User: The target is a peptidyl-prolyl cis-trans isomerase: MCCEILGYVRLNTTHGQINLELHCDITPKTCENFIILCKKGYYNGTQFHRSIRHFMIQGGDPTGKGTGGESAWTDAFEDEIRPNLHHEGRGVLSMANSGPATNKSQFFITYRSCKHLDGKHTIFGKNL
The starting design is an 83-residue minibinder: GPHLRRAMSELRRAAAESPDEFVRAFAPLIEGYLRGRPEEADPEGSMTLEEIRDFVLELLRSAAEQDPSLRGLYEAVEAVLRQ

The predicted pose of the binder on its target:
Amino acid sequence: MCCEILGYVRLNTTHGQINLELHCDITPKTCENFIILCKKGYYNGTQFHRSIRHFMIQGGDPTGKGTGGESAWTDAFEDEIRPNLHHEGRGVLSMANSGPATNKSQFFITYRSCKHLDGKHTIFGKNL
Amino acid sequence: GPHLRRAMSELRRAAAESPDEFVRAFAPLIEGYLRGRPEEADPEGSMTLEEIRDFVLELLRSAAEQDPSLRGLYEAVEAVLRQ
């Protein structure tokens, strides 16, 4: 599939590189949002403002306060929940939100299974 | 005890009203842990009690940094765990 080549993103951080493979064919709108924001430099200079040891890191908020960020289209967009995708194990790339259909720019990457989040957050990729 | 009652009251309010989705999602885990029921906190058995304690404190501290109205919850839970 031609989209697989376009579904890889490298985040260069002060603590190293994070290589991500996106589920573009499974969660296309969420992946499009992330790719557009990456291509326009939206995440440049942003922090991983929330880190919970052994569980996850969260980032993608240009304000750094945990309450900011805009989608590629400015407004919040719908969840893309898939029944066969789970927050199982480390390296799950998923959207942060403040409730149903509130996706914008913030995301997190798991270090451990977080199944409490299944059905509530769009899983849209994995850390390689 | 009075620390546990306060922590439970604060936790239930946060689970219903907090804009922090992680606080809402993990409220049952926190409650189970505070009641001394680790299997209810972590039914998969994937964490040690020390890991659950660290997670609970880190989650609540980070939430209180973003929303000062959660500081009371963090302090109440910390007081329970210090016993």
């Amino acid at each position: 599939m031609c989209c697989e080549i376009l579904g890889y993103v490298r985040l260069n951080t002060t603590h190293g590189q994070i290589n991500l493979e996106l589920h573009c064919d499974i969660t296309p709108k969420t992946c499009e949002n992330f790719i557009i924001l990456c291509k326009k430099g939206y995440y440049n200079g942003t922090q991983f403002h929330r880190s919970i040891r052994h569980f996850m890191i969260q980032g993608g908020d240009p304000t750094g306060k945990g309450t900011g960020g805009e989608s590629a289209w400015t407004d919040a967009f719908e969840d893309e929940i898939r029944p066969n995708l789970h927050h199982e194990g480390r390296g799950v790339l998923s959207m942060a939100n403040s409730g149903p259909a509130t996706n914008k720019s913030q995301f997190f990457i798991t270090y451990r299974s977080c199944k409490h989040l299944d059905g509530k957050h769009t899983i849209f990729g994995k850390n390689l | 005890g009075p620390h546990l009652r306060r922590a439970m009251s604060e936790l239930r309010r946060a689970a219903a009203e907090s804009p922090d989705e992680f606080v809402r999602a993990f409220a049952p885990l926190i409650e189970g842990y505070l009641r001394g029921r680790p299997e209810e906190a972590d039914p998969e058995g994937s964490m040690t009690l020390e890991e659950i304690r660290d997670f609970v404190l880190e989650l609540l501290r980070s939430a209180a940094e973003q929303d000062p109205s959660l500081r009371g919850l963090y302090e109440a839970v910390e007081a329970v765990l210090r016993q």
How does it sit?

Expert: All structures and binding changes here are computed, not measured. On binder helix 2, F22 nestles among the target's R50, M56, F108, L117 and H121. On helix 3, the binder's F55 lies against the target's I52 and F55. Binder D20, E44 and E51 form salt bridges with target R50, K115 and R112, respectively. Each step makes swaps in the best binder so far, the reference.

User: What's the likely effect of M47Q+F55Y?

Expert: A predicted loss in binding. In the binder's loop, Q47 gains a hydrogen bond to target R112 but leaves target F55. Binder Y55 loses steady contact with target I52 and F55, so the pair may sacrifice useful hydrophobic packing.

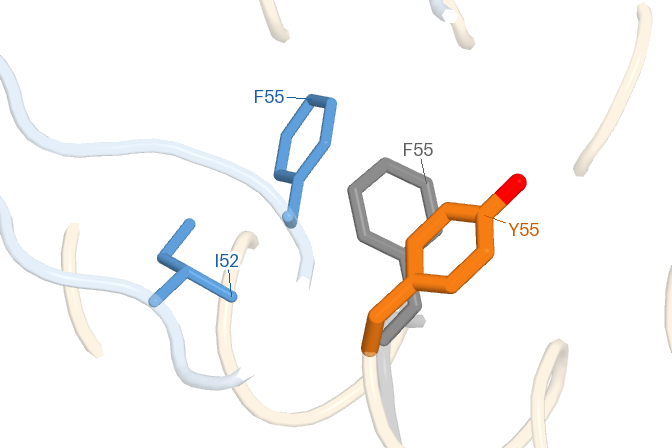
F55Y beside target I52 and F55, with the old side chain gray, the new one orange and target residues blue. In every panel, a dashed line is a polar contact in that particular model; the description keeps to bonds found in a majority of the models.

User: Rank F55P+L59H against the reference: which binds more strongly?

Expert: The reference is predicted to, by far. Both original residues touch target I52, and the variant cannot be placed reliably. Proline may disrupt helix 3, while histidine brings polarity to a greasy patch.

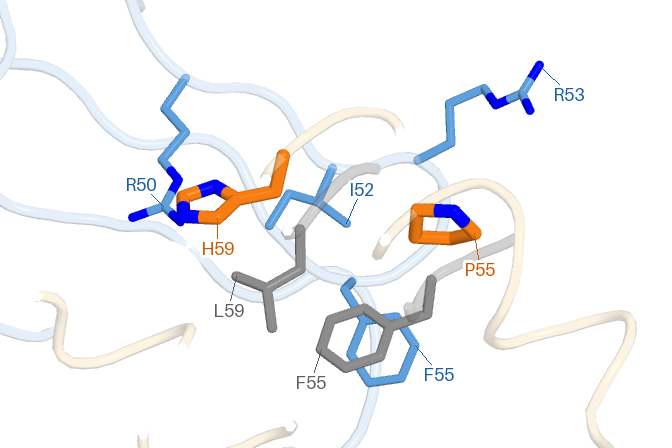
F55P+L59H overlaid on the reference pose, near target R50, I52, R53 and F55.

User: Does E21D+F55Y outperform the reference?

Expert: No, it is predicted to underperform. Binder D21 keeps touching target N97 and H121 and adds a hydrogen bond to the N97 backbone. Binder Y55 again lacks a steady partner, making it the likelier culprit.

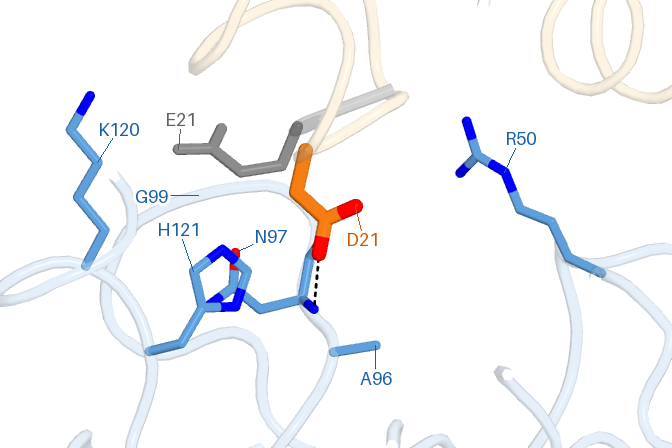
E21D with target residues including A96, N97 and H121.

User: What should D20E+M47E do?

Expert: It is expected to weaken binding sharply. No dependable pose emerges. Lengthening binder D20 could disturb its salt bridge to target R50, and a charge at binder position 47 may sit poorly against target F55.

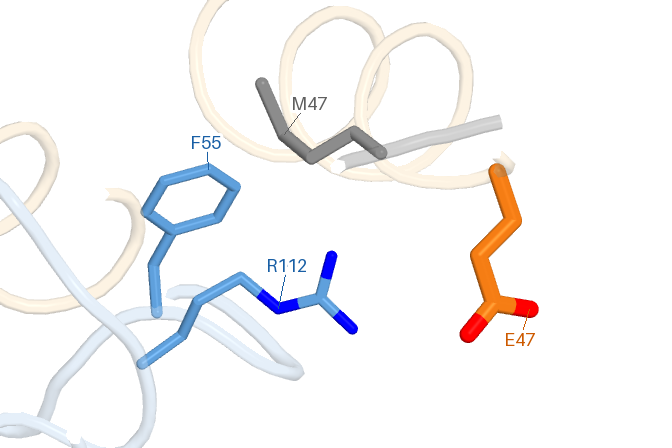
M47E overlaid on the reference pose, beside target F55 and R112.

User: Which binds more strongly, E51Y+S62W or the reference?

Expert: The reference, by a wide predicted margin. These helix 3 swaps remove the acid paired with target R112 and the small hydroxyl bonded to target R50. Tryptophan may crowd that spot, though the variant's placement is uncertain.

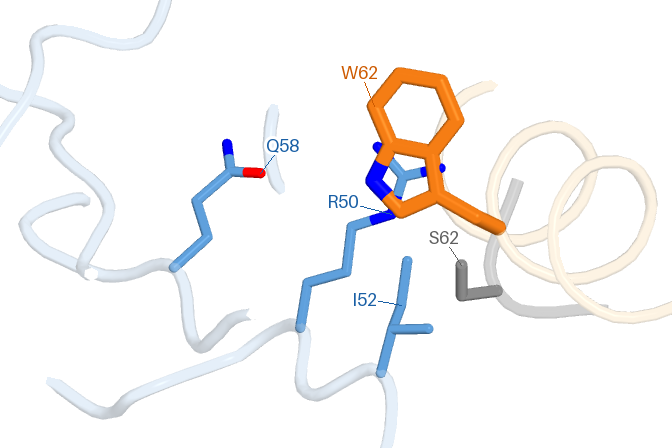
S62W overlaid on the reference pose, near target R50, I52 and Q58.

User: Does F26Q+E44D beat the reference?

Expert: No, its modelled binding is weaker. Binder F26 rests against target H116 and L117, whereas Q26 only grazes H116. The shorter D44 in the binder's loop loses the salt bridge to target K115. Either loss could matter.

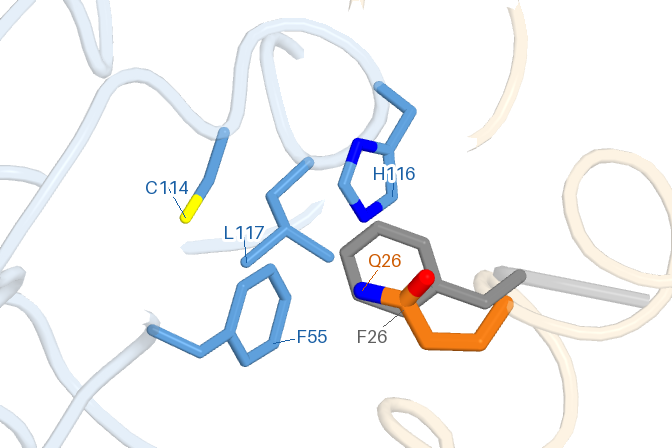
F26Q beside target F55, C114, H116 and L117.

User: What's the likely effect of E21Q+F22W?

Expert: A predicted gain in binding, making this the new reference. Binder W22 keeps the old pocket contacts, reaches target F55 and hydrogen-bonds to target Q58. Binder Q21 leaves target H121 for A96 and a hydrogen bond to the N97 backbone. Tryptophan's larger ring and NH plausibly suit a hydrophobic pocket with a polar partner, although neither swap is tested alone. Elsewhere, binder E51 trades its salt bridge with target R112 for contact with H54.

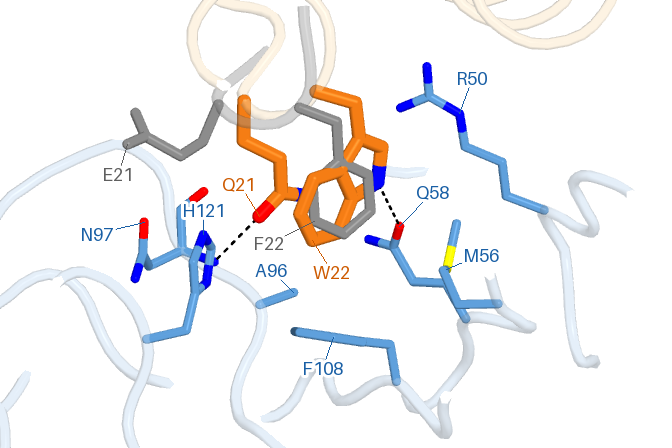
E21Q+F22W among target residues including Q58, A96, N97 and F108.

User: How does F55Y+E58M rank against that reference?

Expert: Far lower in predicted binding. Binder Y55 keeps target I52 and F55 this time, exchanging H54 for R112. Binder M58 still touches target I52 but loses R53, including a backbone hydrogen bond that methionine is ill suited to replace.

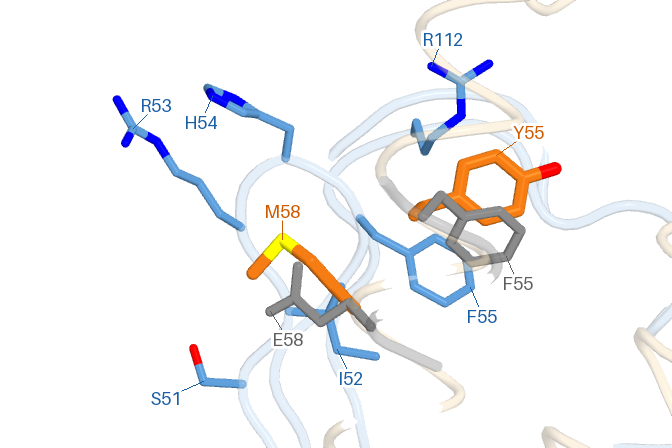
F55Y+E58M near target I52, R53, H54, F55 and R112.

User: Does W22S+S62E outperform the reference?

Expert: No, it is expected to bind much more weakly, and its pose is unresolved. Serine would leave the pocket around binder W22 largely empty. Binder E62 could in principle pair with target R50, as S62's replacement, but no rescue is apparent.

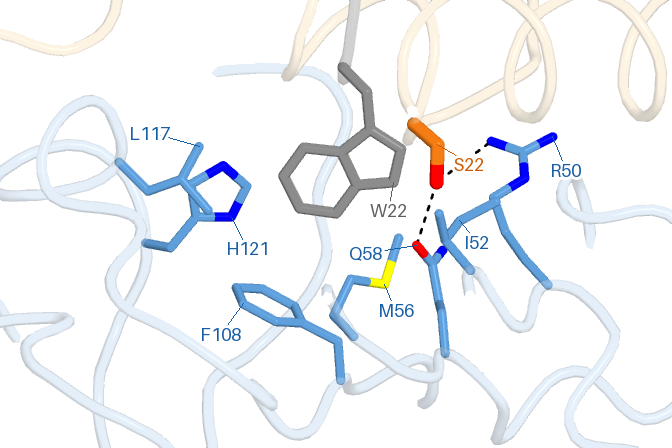
W22S among target residues including M56, Q58, F108 and L117.

User: What is L29Q+E51D likely to do?

Expert: It is predicted to improve binding, so both swaps join the reference. On helix 2, Q29 touches target H116 as leucine does, and on helix 3, D51 retains target H54. Binder W22 adds packing against target Q58, while binder E58 leaves target I52. These small shifts don't clearly explain the gain.

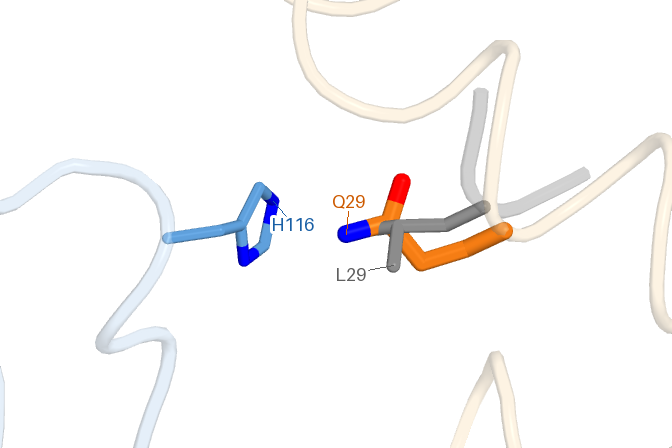
L29Q beside target H116.

User: Rank R24K+F26L against the updated reference.

Expert: The reference is predicted to be far stronger. Binder R24 only brushes target S98 and G99, and K24 has no steady partner. Binder L26 keeps target F55 but loses H116, suggesting that the aromatic ring is needed to span both.

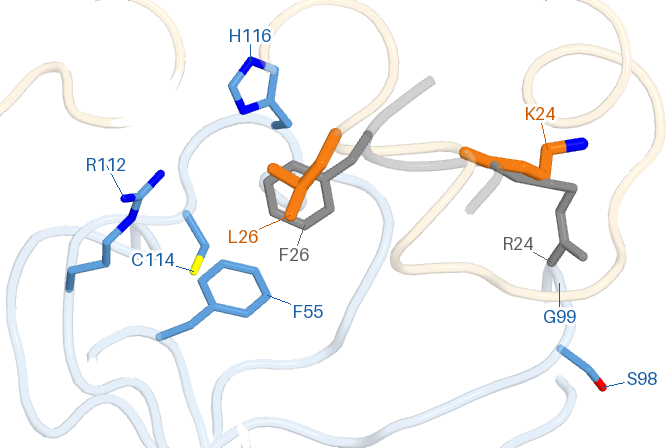
R24K+F26L near target F55, S98, G99 and H116.

User: Does F55Y+Q66L do better than the reference?

Expert: No, computed binding falls. On helix 3, L66 preserves the contact with target R50, while Y55 keeps target I52 and F55 but loses H54. Every variant with this tyrosine fares worse, so its hydroxyl may fit poorly, though another swap always accompanies it.

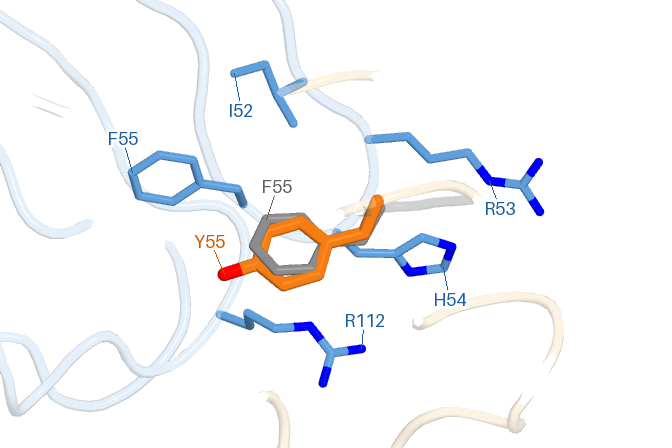
F55Y beside target I52, R53, H54, F55 and R112.

User: What's the likely effect of R24P+M47R?

Expert: Binding is predicted to weaken. Binder R47 loses target H54 and puts a positive charge near target R112, which also loses its hydrogen bond to the binder's A41 backbone. Repulsion is plausible, but P24, with no steady target contact, may also strain helix 2.

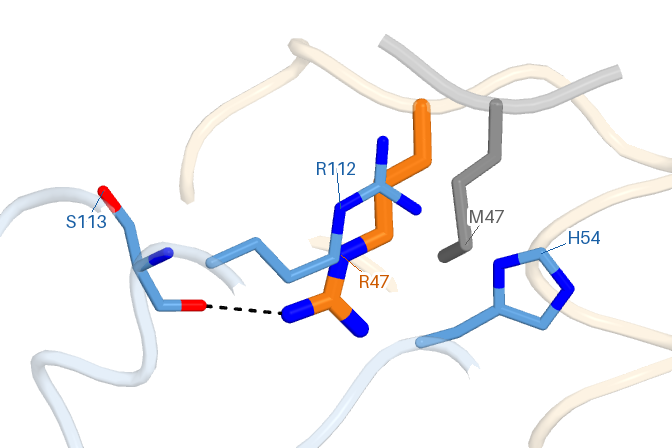
M47R beside target H54, R112 and S113.

User: Which is stronger, W22D+M47W or the reference?

Expert: Predictions strongly favor the reference. Binder D22 forms a salt bridge with target R50 and a hydrogen bond with H116, but abandons M56, Q58, F108, L117 and H121. Binder W47 keeps methionine's partners, so the emptied pocket is the likelier cause.

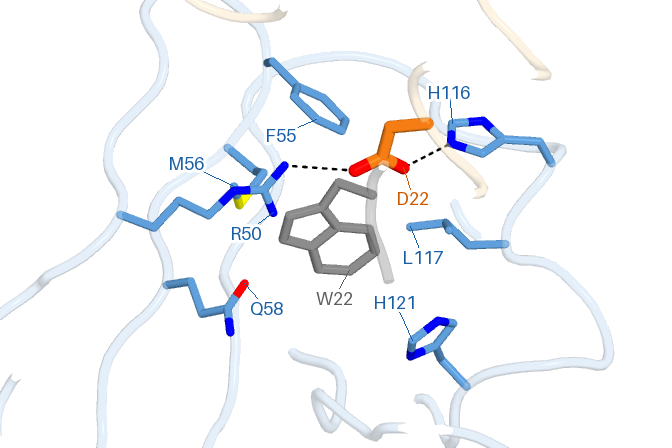
W22D among target residues including R50, F55, M56 and H116.

User: Does Q21Y+E58W outperform the reference?

Expert: No, it is predicted to fall far short, with no trustworthy pose. The bulky rings replace binder Q21, which bonds to the target's N97 backbone, and binder E58, which pairs with target R53. Those polar links are probably hard to spare.

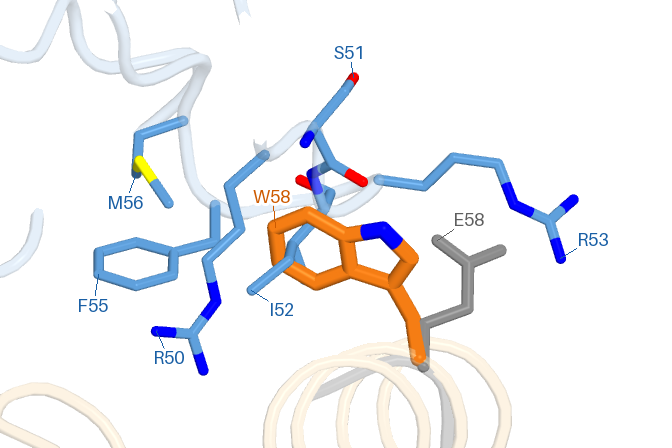
E58W overlaid on the reference pose, near target R50, I52 and R53.

User: What should I expect from D20H+E44R?

Expert: A large predicted loss in binding. The binder's loops give up the acids that engage target R50 and S113. Arginine may also be repelled by target R112 and K115, but the pose is too uncertain to tell.

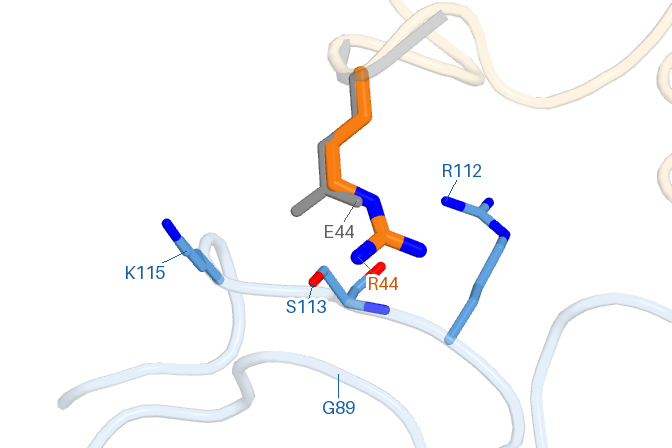
E44R overlaid on the reference pose, near target R112, S113 and K115.

User: Where does A25E+F26K rank against the reference?

Expert: Far below it in expected binding, and without a settled pose. In the reference, binder A25's backbone bonds to target H116, and binder F26 touches target F55 and H116. Burying two charges on this face of helix 2 may be costly.

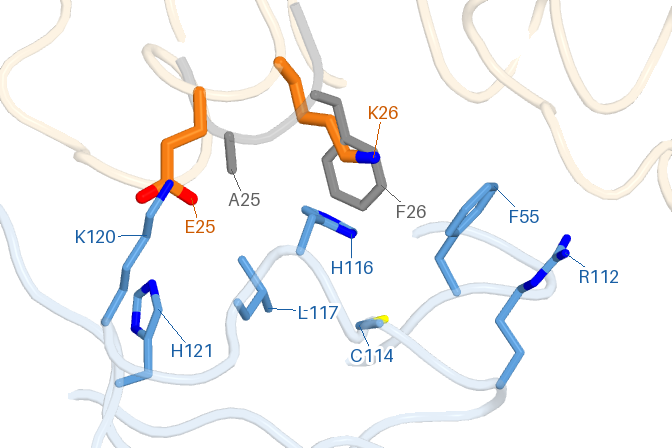
A25E+F26K near target F55, H116 and L117.

User: Does E58K+S62K beat the reference?

Expert: No, modelled binding is much weaker. Binder K58 touches target I52 but loses the salt bridge and hydrogen bond to R53. Binder K62 touches target R50 without serine's hydrogen bond. Lysines seem poorly matched to these two arginines.

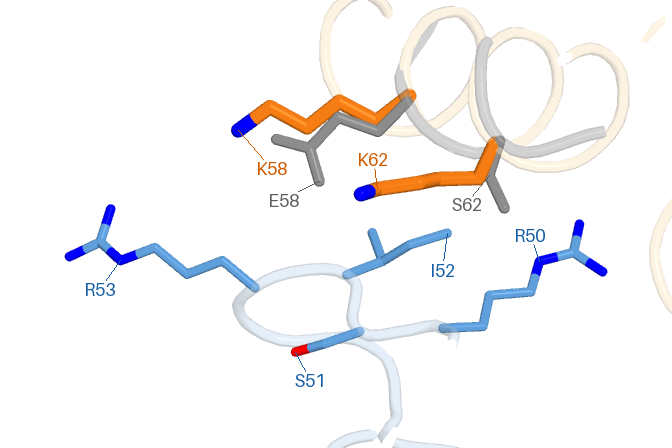
E58K+S62K beside target R50, S51, I52 and R53.

User: Which design comes out best overall?

Expert: The one carrying E21Q+F22W+L29Q+E51D, predicted to bind far better than the start, with a confidently modelled interface: GPHLRRAMSELRRAAAESPDQWVRAFAPQIEGYLRGRPEEADPEGSMTLEDIRDFVLELLRSAAEQDPSLRGLYEAVEAVLRQ

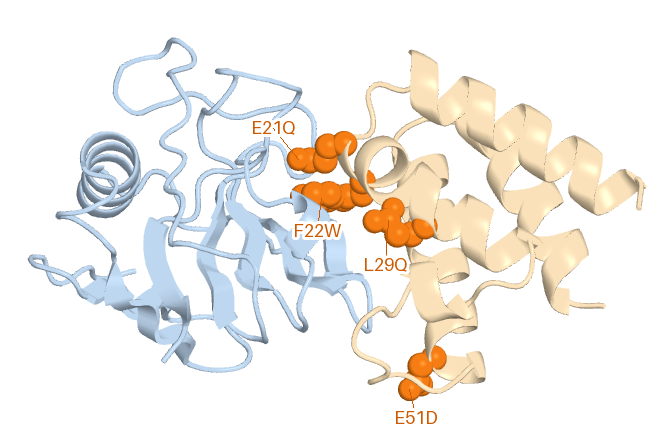
The whole final complex, with the target pale blue, the binder pale orange and side chains that differ from the start as orange spheres.

User: What does this target want from a binder?

Expert: The predictions favor a large aromatic at binder position 22, with tryptophan filling the pocket at target M56, F108 and L117 while bonding to Q58. They favor phenylalanines at binder positions 26 and 55, covering target H116, F55 and I52, supported by binder M47 and L59.

Around that core, they favor acids at binder positions 20 and 58 for target R50 and R53, a small hydrogen-bonding serine at binder 62, and binder Q21 and E44 for target N97 and S113. Binder Q29 and D51 are favored as a pair, for unclear reasons.

Since all swaps come in pairs, individual preferences remain inferences. The predictions argue against emptying the pocket, replacing either phenylalanine (even with tyrosine at 55), putting proline in the contact helices, crowding the polar contacts with large rings, or bringing positive charge near the target's arginines.